Student: How does an antibody grip a site where greasy leucine and alanine side chains lie among charged and polar ones?

Tutor: It has to cover the nonpolar patches while finding partners for any polar groups it buries. Our target is a putative bacterial two-component response regulator. Every structure and binding outcome we discuss is computed, not measured.

Student: Here are the sequences.

Target: MPAKVLIVDDEANIVISLEFLMQQAGYEVAIARNGEEALEQIENFRPDLILLDVMLPGVNGFDILQRVRQHASLHELPVIMLTAKGREVEVTKGLALGANAYITKPFSTRNLLEEVRRQLDACRQMDADKKHETLTD

Starting antibody Fv: VH: QVQLQESGPGLVAPSQSLSITCTVSGFSLTNAHINWVRQPPGKGLEWLGMIYHMGITAYNSALKSRLSISKDNSKSQVFLKMNSLHTDDTARYYCARRRPTKTGYWGQGTTLTVSS VL: DIVLTQSPASLSASVGETVTITCRASGNIRQYLAWYQQKQGKSPQLLVYYASNLEDGVPSRFSGSGSGTQYSLKINSLQPDDFGSYYCQHLYEYPTTFGGGTKLEIK

A model of the two together, with the target as the first chain:
Amino acid sequence: MPAKVLIVDDEANIVISLEFLMQQAGYEVAIARNGEEALEQIENFRPDLILLDVMLPGVNGFDILQRVRQHASLHELPVIMLTAKGREVEVTKGLALGANAYITKPFSTRNLLEEVRRQLDACRQMDADKKHETLTD
Amino acid sequence: QVQLQESGPGLVAPSQSLSITCTVSGFSLTNAHINWVRQPPGKGLEWLGMIYHMGITAYNSALKSRLSISKDNSKSQVFLKMNSLHTDDTARYYCARRRPTKTGYWGQGTTLTVSS
Amino acid sequence: DIVLTQSPASLSASVGETVTITCRASGNIRQYLAWYQQKQGKSPQLLVYYASNLEDGVPSRFSGSGSGTQYSLKINSLQPDDFGSYYCQHLYEYPTTFGGGTKLEIK
């Protein structure tokens, strides 16, 4: 089953680029252009990873991150922030709130694909570790 | 099994520098975030800083000018370095794996004594 | 920096009692709060994360609650094994500071 990536960003050119890159990498993709759509897609699409722009209209990206971390079953879901240059304060805040990583716009295709793969692989490792701990104890 | 183990010099003179190594096993540093926390004798816990898998660091505001955290993914090691030591830096030093909302795996800690 | 004020600093209680430890934050931490237990000479152990989620393997007599700036850890039906120190930590922004601790002594 291909991994499912949710893209949360309201900038059309960014969304087109990200969707193309994720589909070419073999991922199933859904798009949300605002916070309300993002919350809906988290429940309906059930992504394996979120690419999240924190500067969204309506519900801001930090609120979406908090909602994911509050979720009973999805609180460990990988979230990669999409951020502009010079936003170090927002990057630090997002990482403290539980974002797994960040990608600076404009992004390198290679760096983006490597970070997405790394986060999906880390999620598989955490699931394996959790199953092993349960069985050994 | 996930394990973290700290190792350091034990005893260091004031004004010298400290290097403590956290060696991890059961997971890869390429997809993990590591915190450093210390505890002076008989006192509470103090967060020192962390390093993310991608190499970004964050530090305790009061100690930032003296702290450096780095890692070597191939050796499964994270390094805490602190310069200009004072006797107040005497403490047990822990490394711990952070997950998005929690820090569930801790090393046993290593004691540093700063004394002339 | 966000400061966490834990109270009481120490507490004595008998087996079977219910105790509550509080943690007050100097700013809204939006439930990004963890509780730890630390036995003498041991590493801290996570009890509760995100204010109210119980870590796997922690007995259900432990519970966390709170929001905004006010948080609590409650231990129902205190057992001898609950003796030790308890710390809160916020994970809302860096630095992710700890409370001053609460020493729980069994009478």
């Amino acid at each position: 089953m291909p991994a499912k990536v949710l893209i949360v960003d309201d900038e059309a050119n960014i969304v087109i680029s990200l969707e193309f890159l994720m589909q070419q990498a073999g991922y199933e993709v859904a798009i949300a252009r605002n916070g309300e759509e993002a919350l809906e897609q988290i429940e309906n699409f059930r992504p394996d990873l979120i690419l999240l722009d924190v500067m969204l209209p309506g519900v801001n990206g930090f609120d979406i991150l908090q909602r994911v971390r509050q979720h009973a079953s999805l609180h460990e879901l990988p979230v990669i922030m999409l951020t502009a240059k010079g936003r170090e304060v927002e990057v630090t805040k997002g990482l403290a709130l539980g974002a797994n990583a960040y990608i600076t716009k404009p992004f390198s295709t290679r760096n983006l694909l490597e970070e997405v793969r790394r986060q999906l692989d880390a999620c598989r490792q955490m699931d394996a570790d959790k199953k092993h701990e349960t069985l050994t104890d | 099994q996930v394990q973290l183990q700290e190792s350091g010099p034990g005893l260091v003179a004031p004004s010298q520098s400290l290097s403590i190594t956290c060696t991890v096993s059961g997971f890869s540093l390429t997809n993990a975030h590591i915190n450093w926390v210390r505890q002076p004798p008989g006192k509470g816990l103090e967060w020192l800083g962390m390093i993310y898998h991608m190499g970004i660091t964050a530090y305790n505001s009061a100690l930032k000018s003296r702290l450096s955290i780095s890692k070597d993914n191939s050796k499964s090691q994270v390094f805490l370095k602190m310069n200009s030591l004072h006797t107040d830096d005497t403490a047990r030093y822990y490394c711990a794996r952070r997950r998005p909302t929690k820090t569930g795996y801790w090393g046993q800690g290593t004691t540093l004594t700063v004394s002339s | 920096d966000i400061v966490l004020t834990q109270s009481p600093a120490s507490l004595s209680a008998s087996v079977g009692e219910t105790v509550t430890i509080t943690c007050r934050a100097s700013g809204n931490i939006r439930q990004y709060l963890a509780w730890y237990q630390q036995k003498q000479g041991k590493s801290p152990q996570l009890l509760v994360y995100y204010a109210s989620n119980l870590e796997d393997g922690v007995p259900s007599r432990f519970s966390g609650s709170g929001s905004g700036t006010q948080y609590s850890l409650k231990i129902n039906s205190l057992q001898p094994d609950d003796f030790g120190s308890y710390y809160c930590q916020h994970l809302y922004e860096y630095p992710t500071t700890f409370g001053g601790g609460t020493k729980l002594e069994i009478k």

Tutor: Numbering is sequential along each chain. HC and LC mark the antibody's heavy and light chains, and residues without either label are the target's. The baseline is the best design so far.

Student: If LC L91N were the only difference from the starting design, would binding remain the same?

Tutor: No, it is predicted to increase, so this mutant becomes the baseline. LC Leu91, in CDR-L3, only grazes Ala96 and Leu97, and asparagine just brushes Ala96. Elsewhere, HC Lys102 gains a salt bridge with Glu76 and LC Tyr50 settles against Arg69, so the benefit may be indirect.

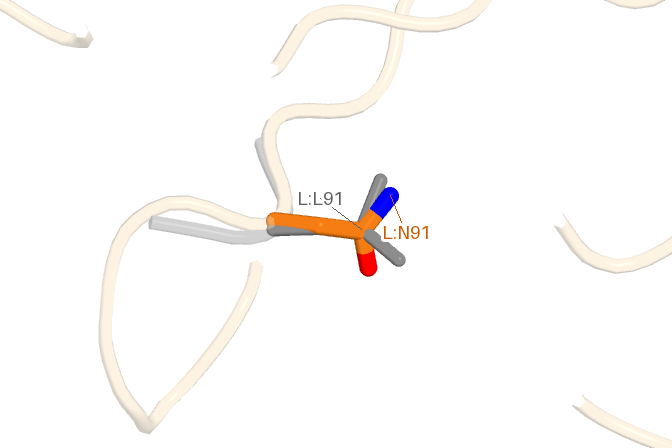
LC L91N, with no target residue near enough to draw; close-ups show the old side chain in gray, the new in orange and target residues in blue. Here and below, any dashes link polar atoms that lie close in one sampled model; the text follows the consensus of the predictions, so the two can differ.

Student: Judge the HC Y105A mutant: does binding drop?

Tutor: No, predicted binding holds steady. HC Tyr105, in CDR-H3, hydrogen-bonds to Glu133, while alanine makes no lasting contact. An unfavorable approach of HC Lys102 to Lys130 also disappears. The bond seems dispensable, but the baseline stays.

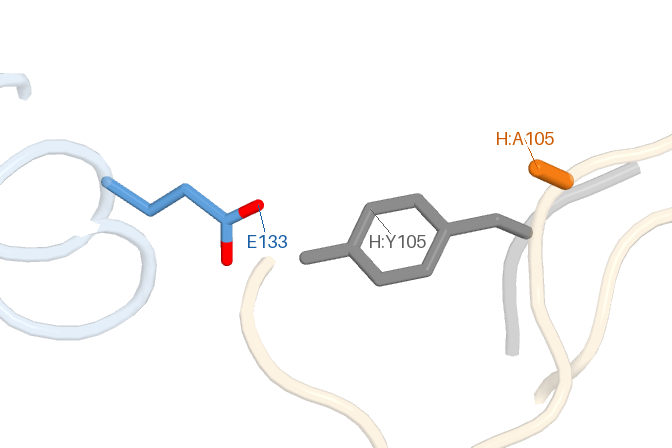
HC Y105A, shown with Glu133.

Student: Is binding lost with HC G26L?

Tutor: No, it's preserved in the prediction. HC Gly26, in CDR-H1, skims Gln125 and Asp129, and leucine skims only Gln125. LC Arg30 loses its salt bridge with Asp63, at no evident net cost.

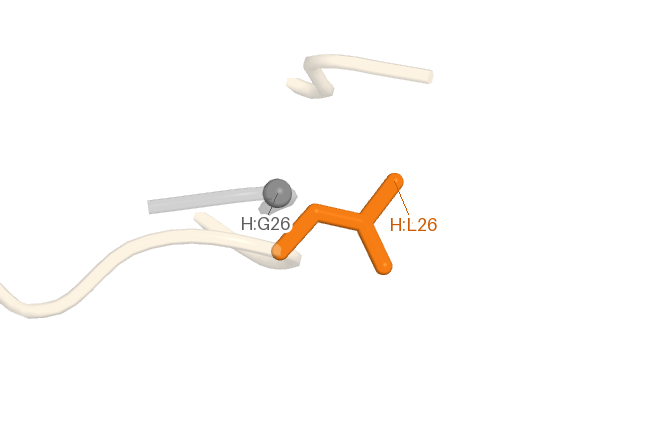
HC G26L, with no target residue near enough to draw.

Student: Tag HC G26Y: better, worse or tie?

Tutor: A predicted tie. Tyrosine finds no steady partner, though the HC Thr30 backbone gains a hydrogen bond to Arg118. Position 26 probably lies too far out for added bulk to help, so glycine stays.

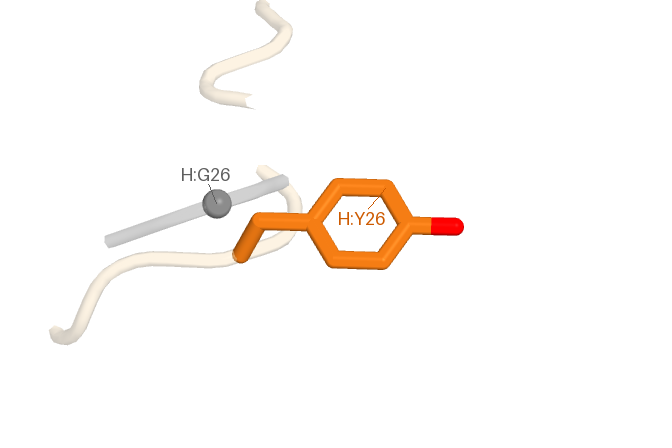
HC G26Y, with no target residue near enough to draw.

Student: With HC H33Q as the only change, would binding stay the same?

Tutor: No, the model has it increasing, and we carry this substitution forward. HC His33, in CDR-H1, hardly reaches Asn100, and glutamine has no steady contact, so local interactions don't explain the gain. Farther off, LC Tyr92 packs against Lys93 and LC Glu93 forms a salt bridge with it, while LC Tyr49 leaves His75.

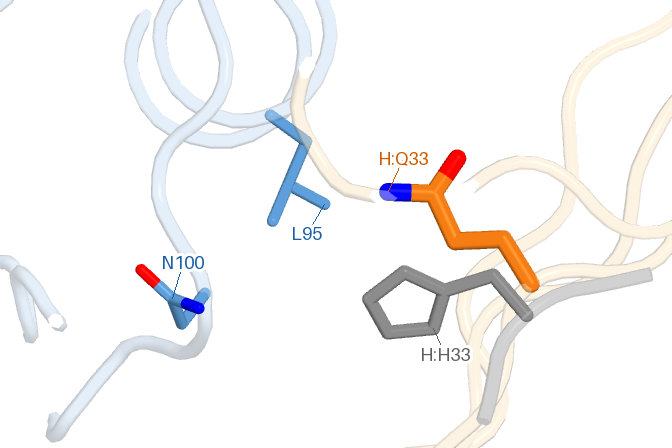
HC H33Q, shown with Leu95 and Asn100.

Student: Does binding drop in the LC Y94D mutant?

Tutor: Yes, predicted binding drops sharply. LC Tyr94, in CDR-L3, lies across Thr92, Leu95 and Ala96, whereas aspartate merely grazes Thr92 and Ala96. Hydrogen bonds to Lys93 and Gln119 vanish elsewhere too. A short, charged side chain is presumably a poor cover for this largely nonpolar stretch of helix.

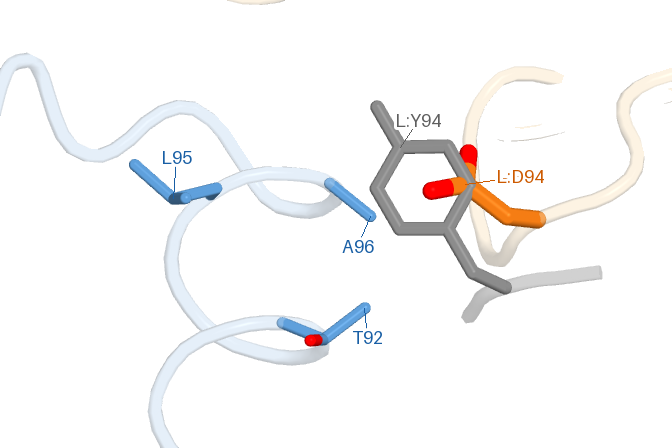
LC Y94D, shown with Thr92, Leu95 and Ala96.

Student: Is binding lost with HC T101S?

Tutor: Yes, it's predicted to decline steeply. HC Thr101, in CDR-H3, rests against Arg69, and with serine the complex cannot be modelled reliably. Serine keeps the hydroxyl but lacks the methyl branch, which may supply packing or steady the loop.

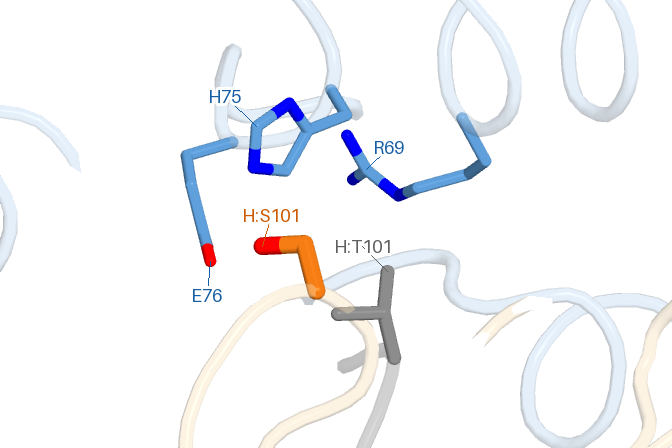
HC T101S laid onto the baseline's pose, shown with Arg69, His75 and Glu76.

Student: Better, worse or tie for HC R98D?

Tutor: Far worse, by prediction. HC Arg98, in CDR-H3, packs against Ala96 and hydrogen-bonds to its backbone. The aspartate mutant has no trustworthy binding arrangement. Arginine can reach out and donate to a backbone carbonyl, which a short carboxylate cannot, and that probably matters here.

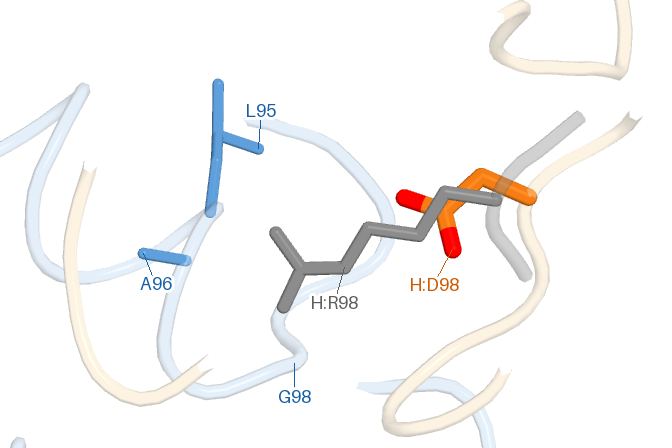
HC R98D, shown with Leu95, Ala96 and Gly98.

Student: If HC Y105F were the only difference, would binding remain the same?

Tutor: Yes, it's expected to. Removing the hydroxyl ends the hydrogen bond to Glu133, leaving only a glancing contact. As with alanine, that bond appears to add little, perhaps because water can replace it.

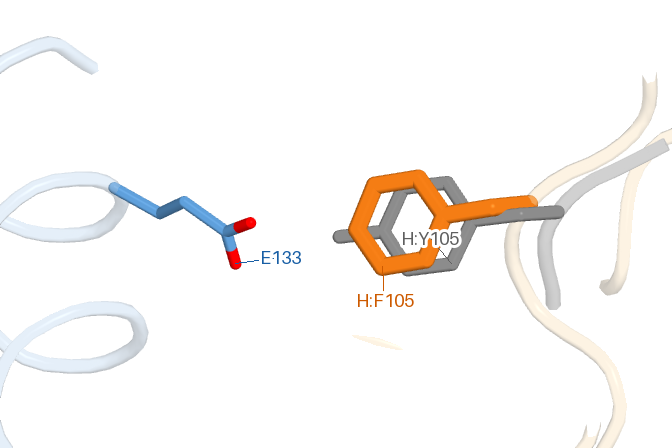
HC Y105F, shown with Glu133.

Student: Judge HC P100T: does binding drop?

Tutor: No, computed binding climbs, giving a new baseline. In CDR-H3, HC Pro100 sits against Gly98, while threonine leans on Arg69. HC Gln33 now packs against Leu95 and hydrogen-bonds to its backbone, and HC Tyr52 reaches Tyr102. Contacts with Arg118, Gln119 and Ala101 are lost. Removing proline's rigid ring may let the heavy chain settle more favorably.

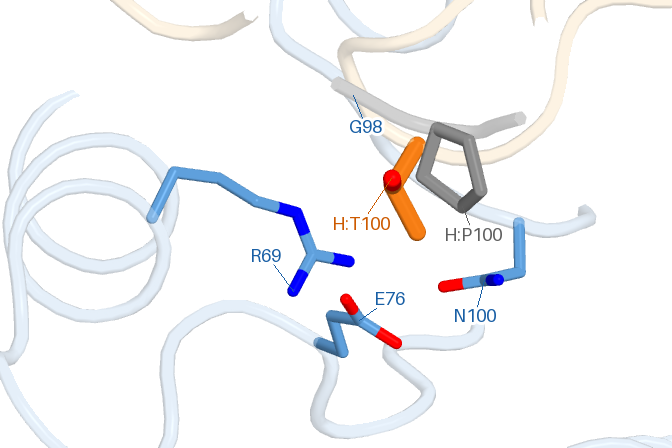
HC P100T, shown with Arg69, Glu76, Gly98 and Asn100.

Student: Is binding lost with HC R99Y?

Tutor: No, the prediction preserves it, and the baseline stands. HC Arg99, in CDR-H3, hydrogen-bonds to Gln119, whereas tyrosine bonds to Asn100 and packs against Met126. Elsewhere, the Asp63 salt bridge returns, but HC Lys102 nears the like-charged Lys130. These exchanges seem to balance.

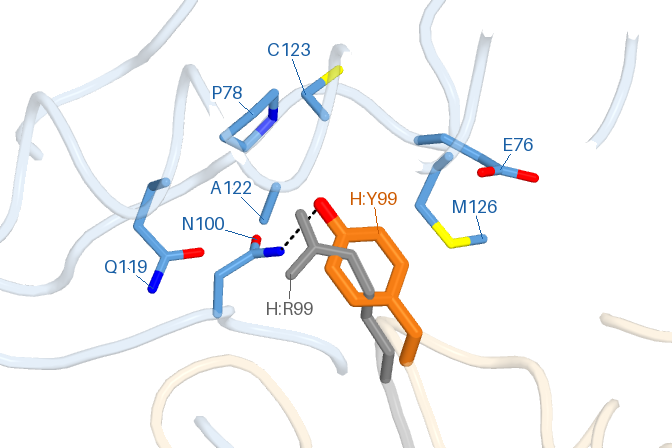
HC R99Y, with target residues including Asn100, Gln119 and Met126.

Student: How would you tag HC Q33P: better, worse or tie?

Tutor: Much worse in the prediction. Glutamine's packing and backbone hydrogen bond at Leu95 give way to a complex with no dependable pose. Proline cannot donate that bond, but histidine managed without it, so distortion of CDR-H1 may be the larger problem.

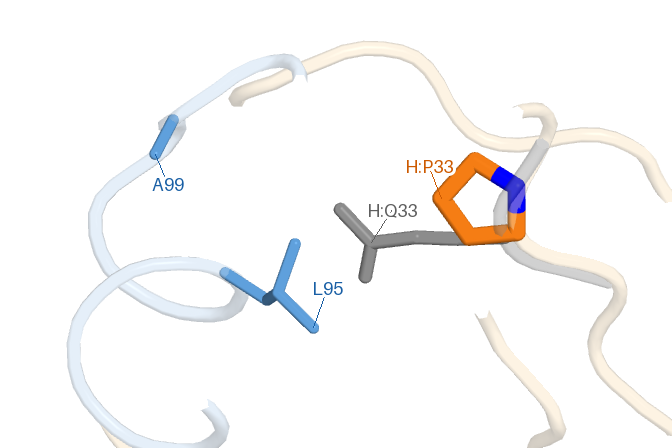
HC Q33P laid onto the baseline's pose, shown with Leu95 and Ala99.

Student: Would binding remain the same with HC T101V alone?

Tutor: Yes, the model keeps it about level, so threonine stays. Valine rests against Arg69 just as threonine does, while HC Ile56 takes over packing on Leu95 from HC Gln33. Set beside serine, this suggests that the branched shape matters more than the hydroxyl.

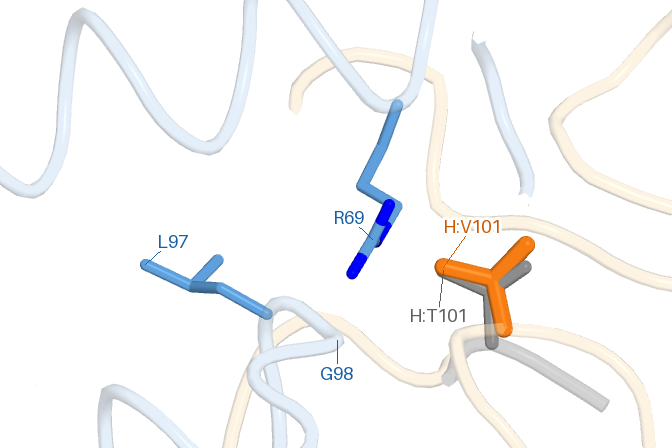
HC T101V, shown with Arg69, Leu97 and Gly98.

Student: Does binding drop with HC Y52D?

Tutor: No, it's predicted to hold steady. HC Tyr52, in CDR-H2, covers Leu95, Ala101 and Tyr102, while aspartate scarcely meets Leu95. HC Gln33 also lets go of Leu95. However, HC His53 picks up Ala101 and a hydrogen bond to Glu115, which may compensate. We keep tyrosine.

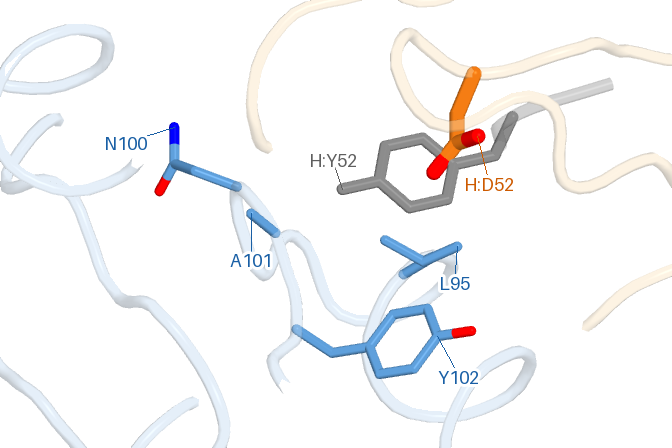
HC Y52D, shown with Leu95, Asn100, Ala101 and Tyr102.

Student: Is binding lost with LC N53L?

Tutor: No, modelled binding is preserved, without enough gain to move the baseline. At this CDR-L2 position, asparagine and leucine both lie against His75, so polarity seems unimportant. LC Arg30 gains hydrogen bonds to Gln66, while HC Arg99 loses its bond to Gln119.

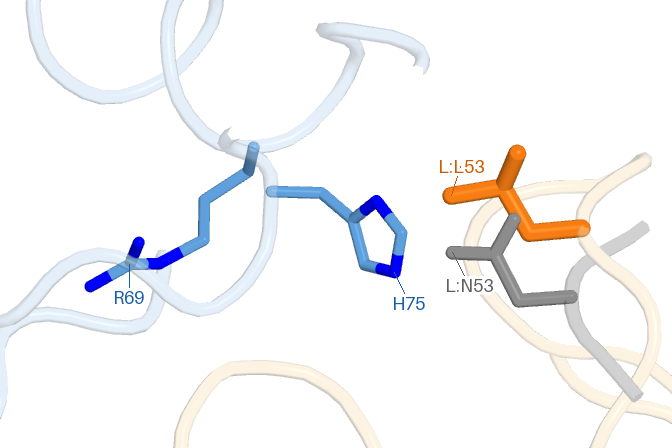
LC N53L, shown with Arg69 and His75.

Student: Tag HC K102E: better, worse or tie?

Tutor: Worse, by a wide predicted margin. HC Lys102, in CDR-H3, forms a salt bridge with Glu76, and the glutamate mutant yields no reliable complex. Reversing the charge would set two carboxylates together, so repulsion is a likely cause.

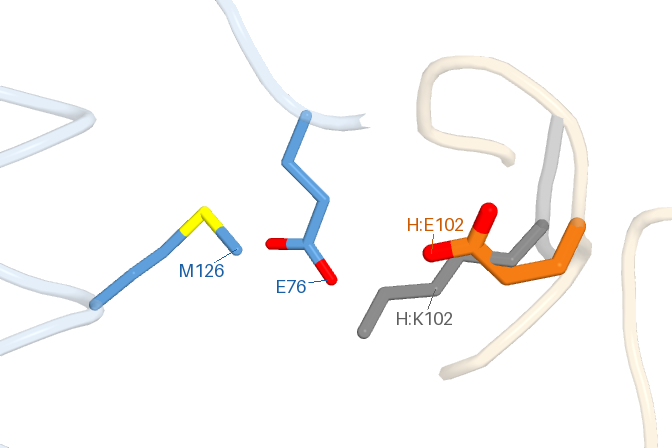
HC K102E laid onto the baseline's pose, shown with Glu76 and Met126.

Student: If LC Y32N were the only difference from the baseline, would binding remain the same?

Tutor: No, it is predicted to increase, and we keep it. LC Tyr32, in CDR-L1, packs against Gln66 and Leu97 and bonds to the Leu97 backbone. Asparagine trades all that for a hydrogen bond to Gln66. Meanwhile HC Thr100 reaches Glu76, LC Arg30 pairs with Asp63, and HC Ile56 replaces HC Gln33 in packing on Leu95, though the Gln119 bond goes. The smaller amide may suit this polar edge and let other residues draw closer.

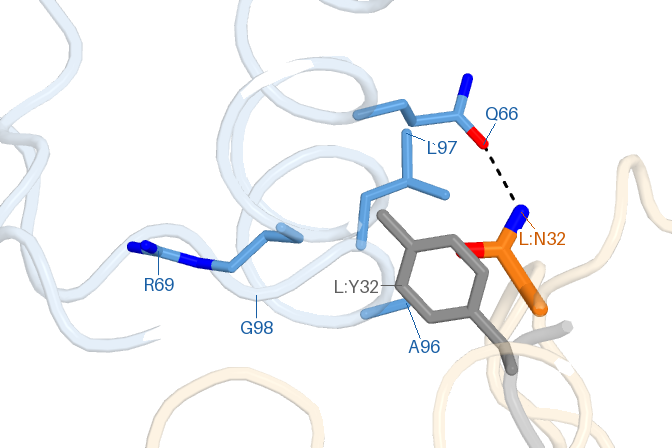
LC Y32N, with target residues including Gln66, Arg69 and Leu97.

Student: Which design is best overall?

Tutor: The one combining LC L91N, HC H33Q, HC P100T and LC Y32N. It is predicted to bind far better than the start, with a confidently modelled interface.

Final design: VH: QVQLQESGPGLVAPSQSLSITCTVSGFSLTNAQINWVRQPPGKGLEWLGMIYHMGITAYNSALKSRLSISKDNSKSQVFLKMNSLHTDDTARYYCARRRTTKTGYWGQGTTLTVSS VL: DIVLTQSPASLSASVGETVTITCRASGNIRQNLAWYQQKQGKSPQLLVYYASNLEDGVPSRFSGSGSGTQYSLKINSLQPDDFGSYYCQHNYEYPTTFGGGTKLEIK

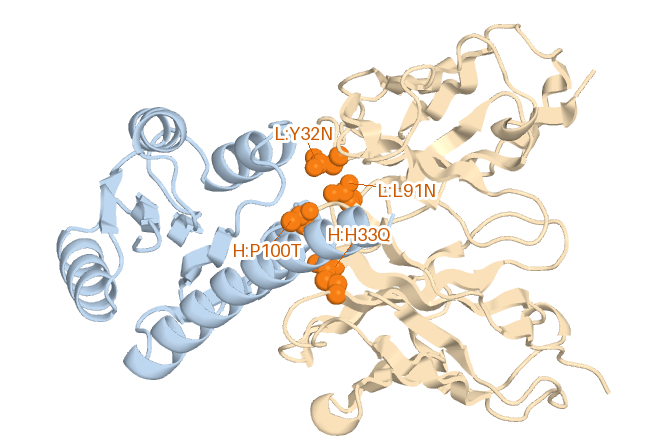
The whole final complex, with the target pale blue, the antibody pale orange and side chains that differ from the start as orange spheres.

Student: So what does this target want from a binder?

Tutor: The predictions favor covering the helix at Thr92, Leu95 and Ala96 with a broad side chain like LC Tyr94, and offering hydrogen-bond donors to its backbone. HC Arg98 and LC Asn91 bond to Ala96 in the final design, and HC Gln33 to Leu95. Around Arg69 and Glu76, they favor threonine over proline at HC 100, a branched threonine or valine at HC 101, and a positive lysine at HC 102. Beside Gln66, they prefer a small amide at LC 32 to tyrosine.

HC 26, 52, 99 and 105 and LC 53 tolerate the substitutions tried, with no clear gain. The predictions argue against acidic residues at LC 94, HC 98 and HC 102, proline at HC 33, and trimming HC 101 to serine.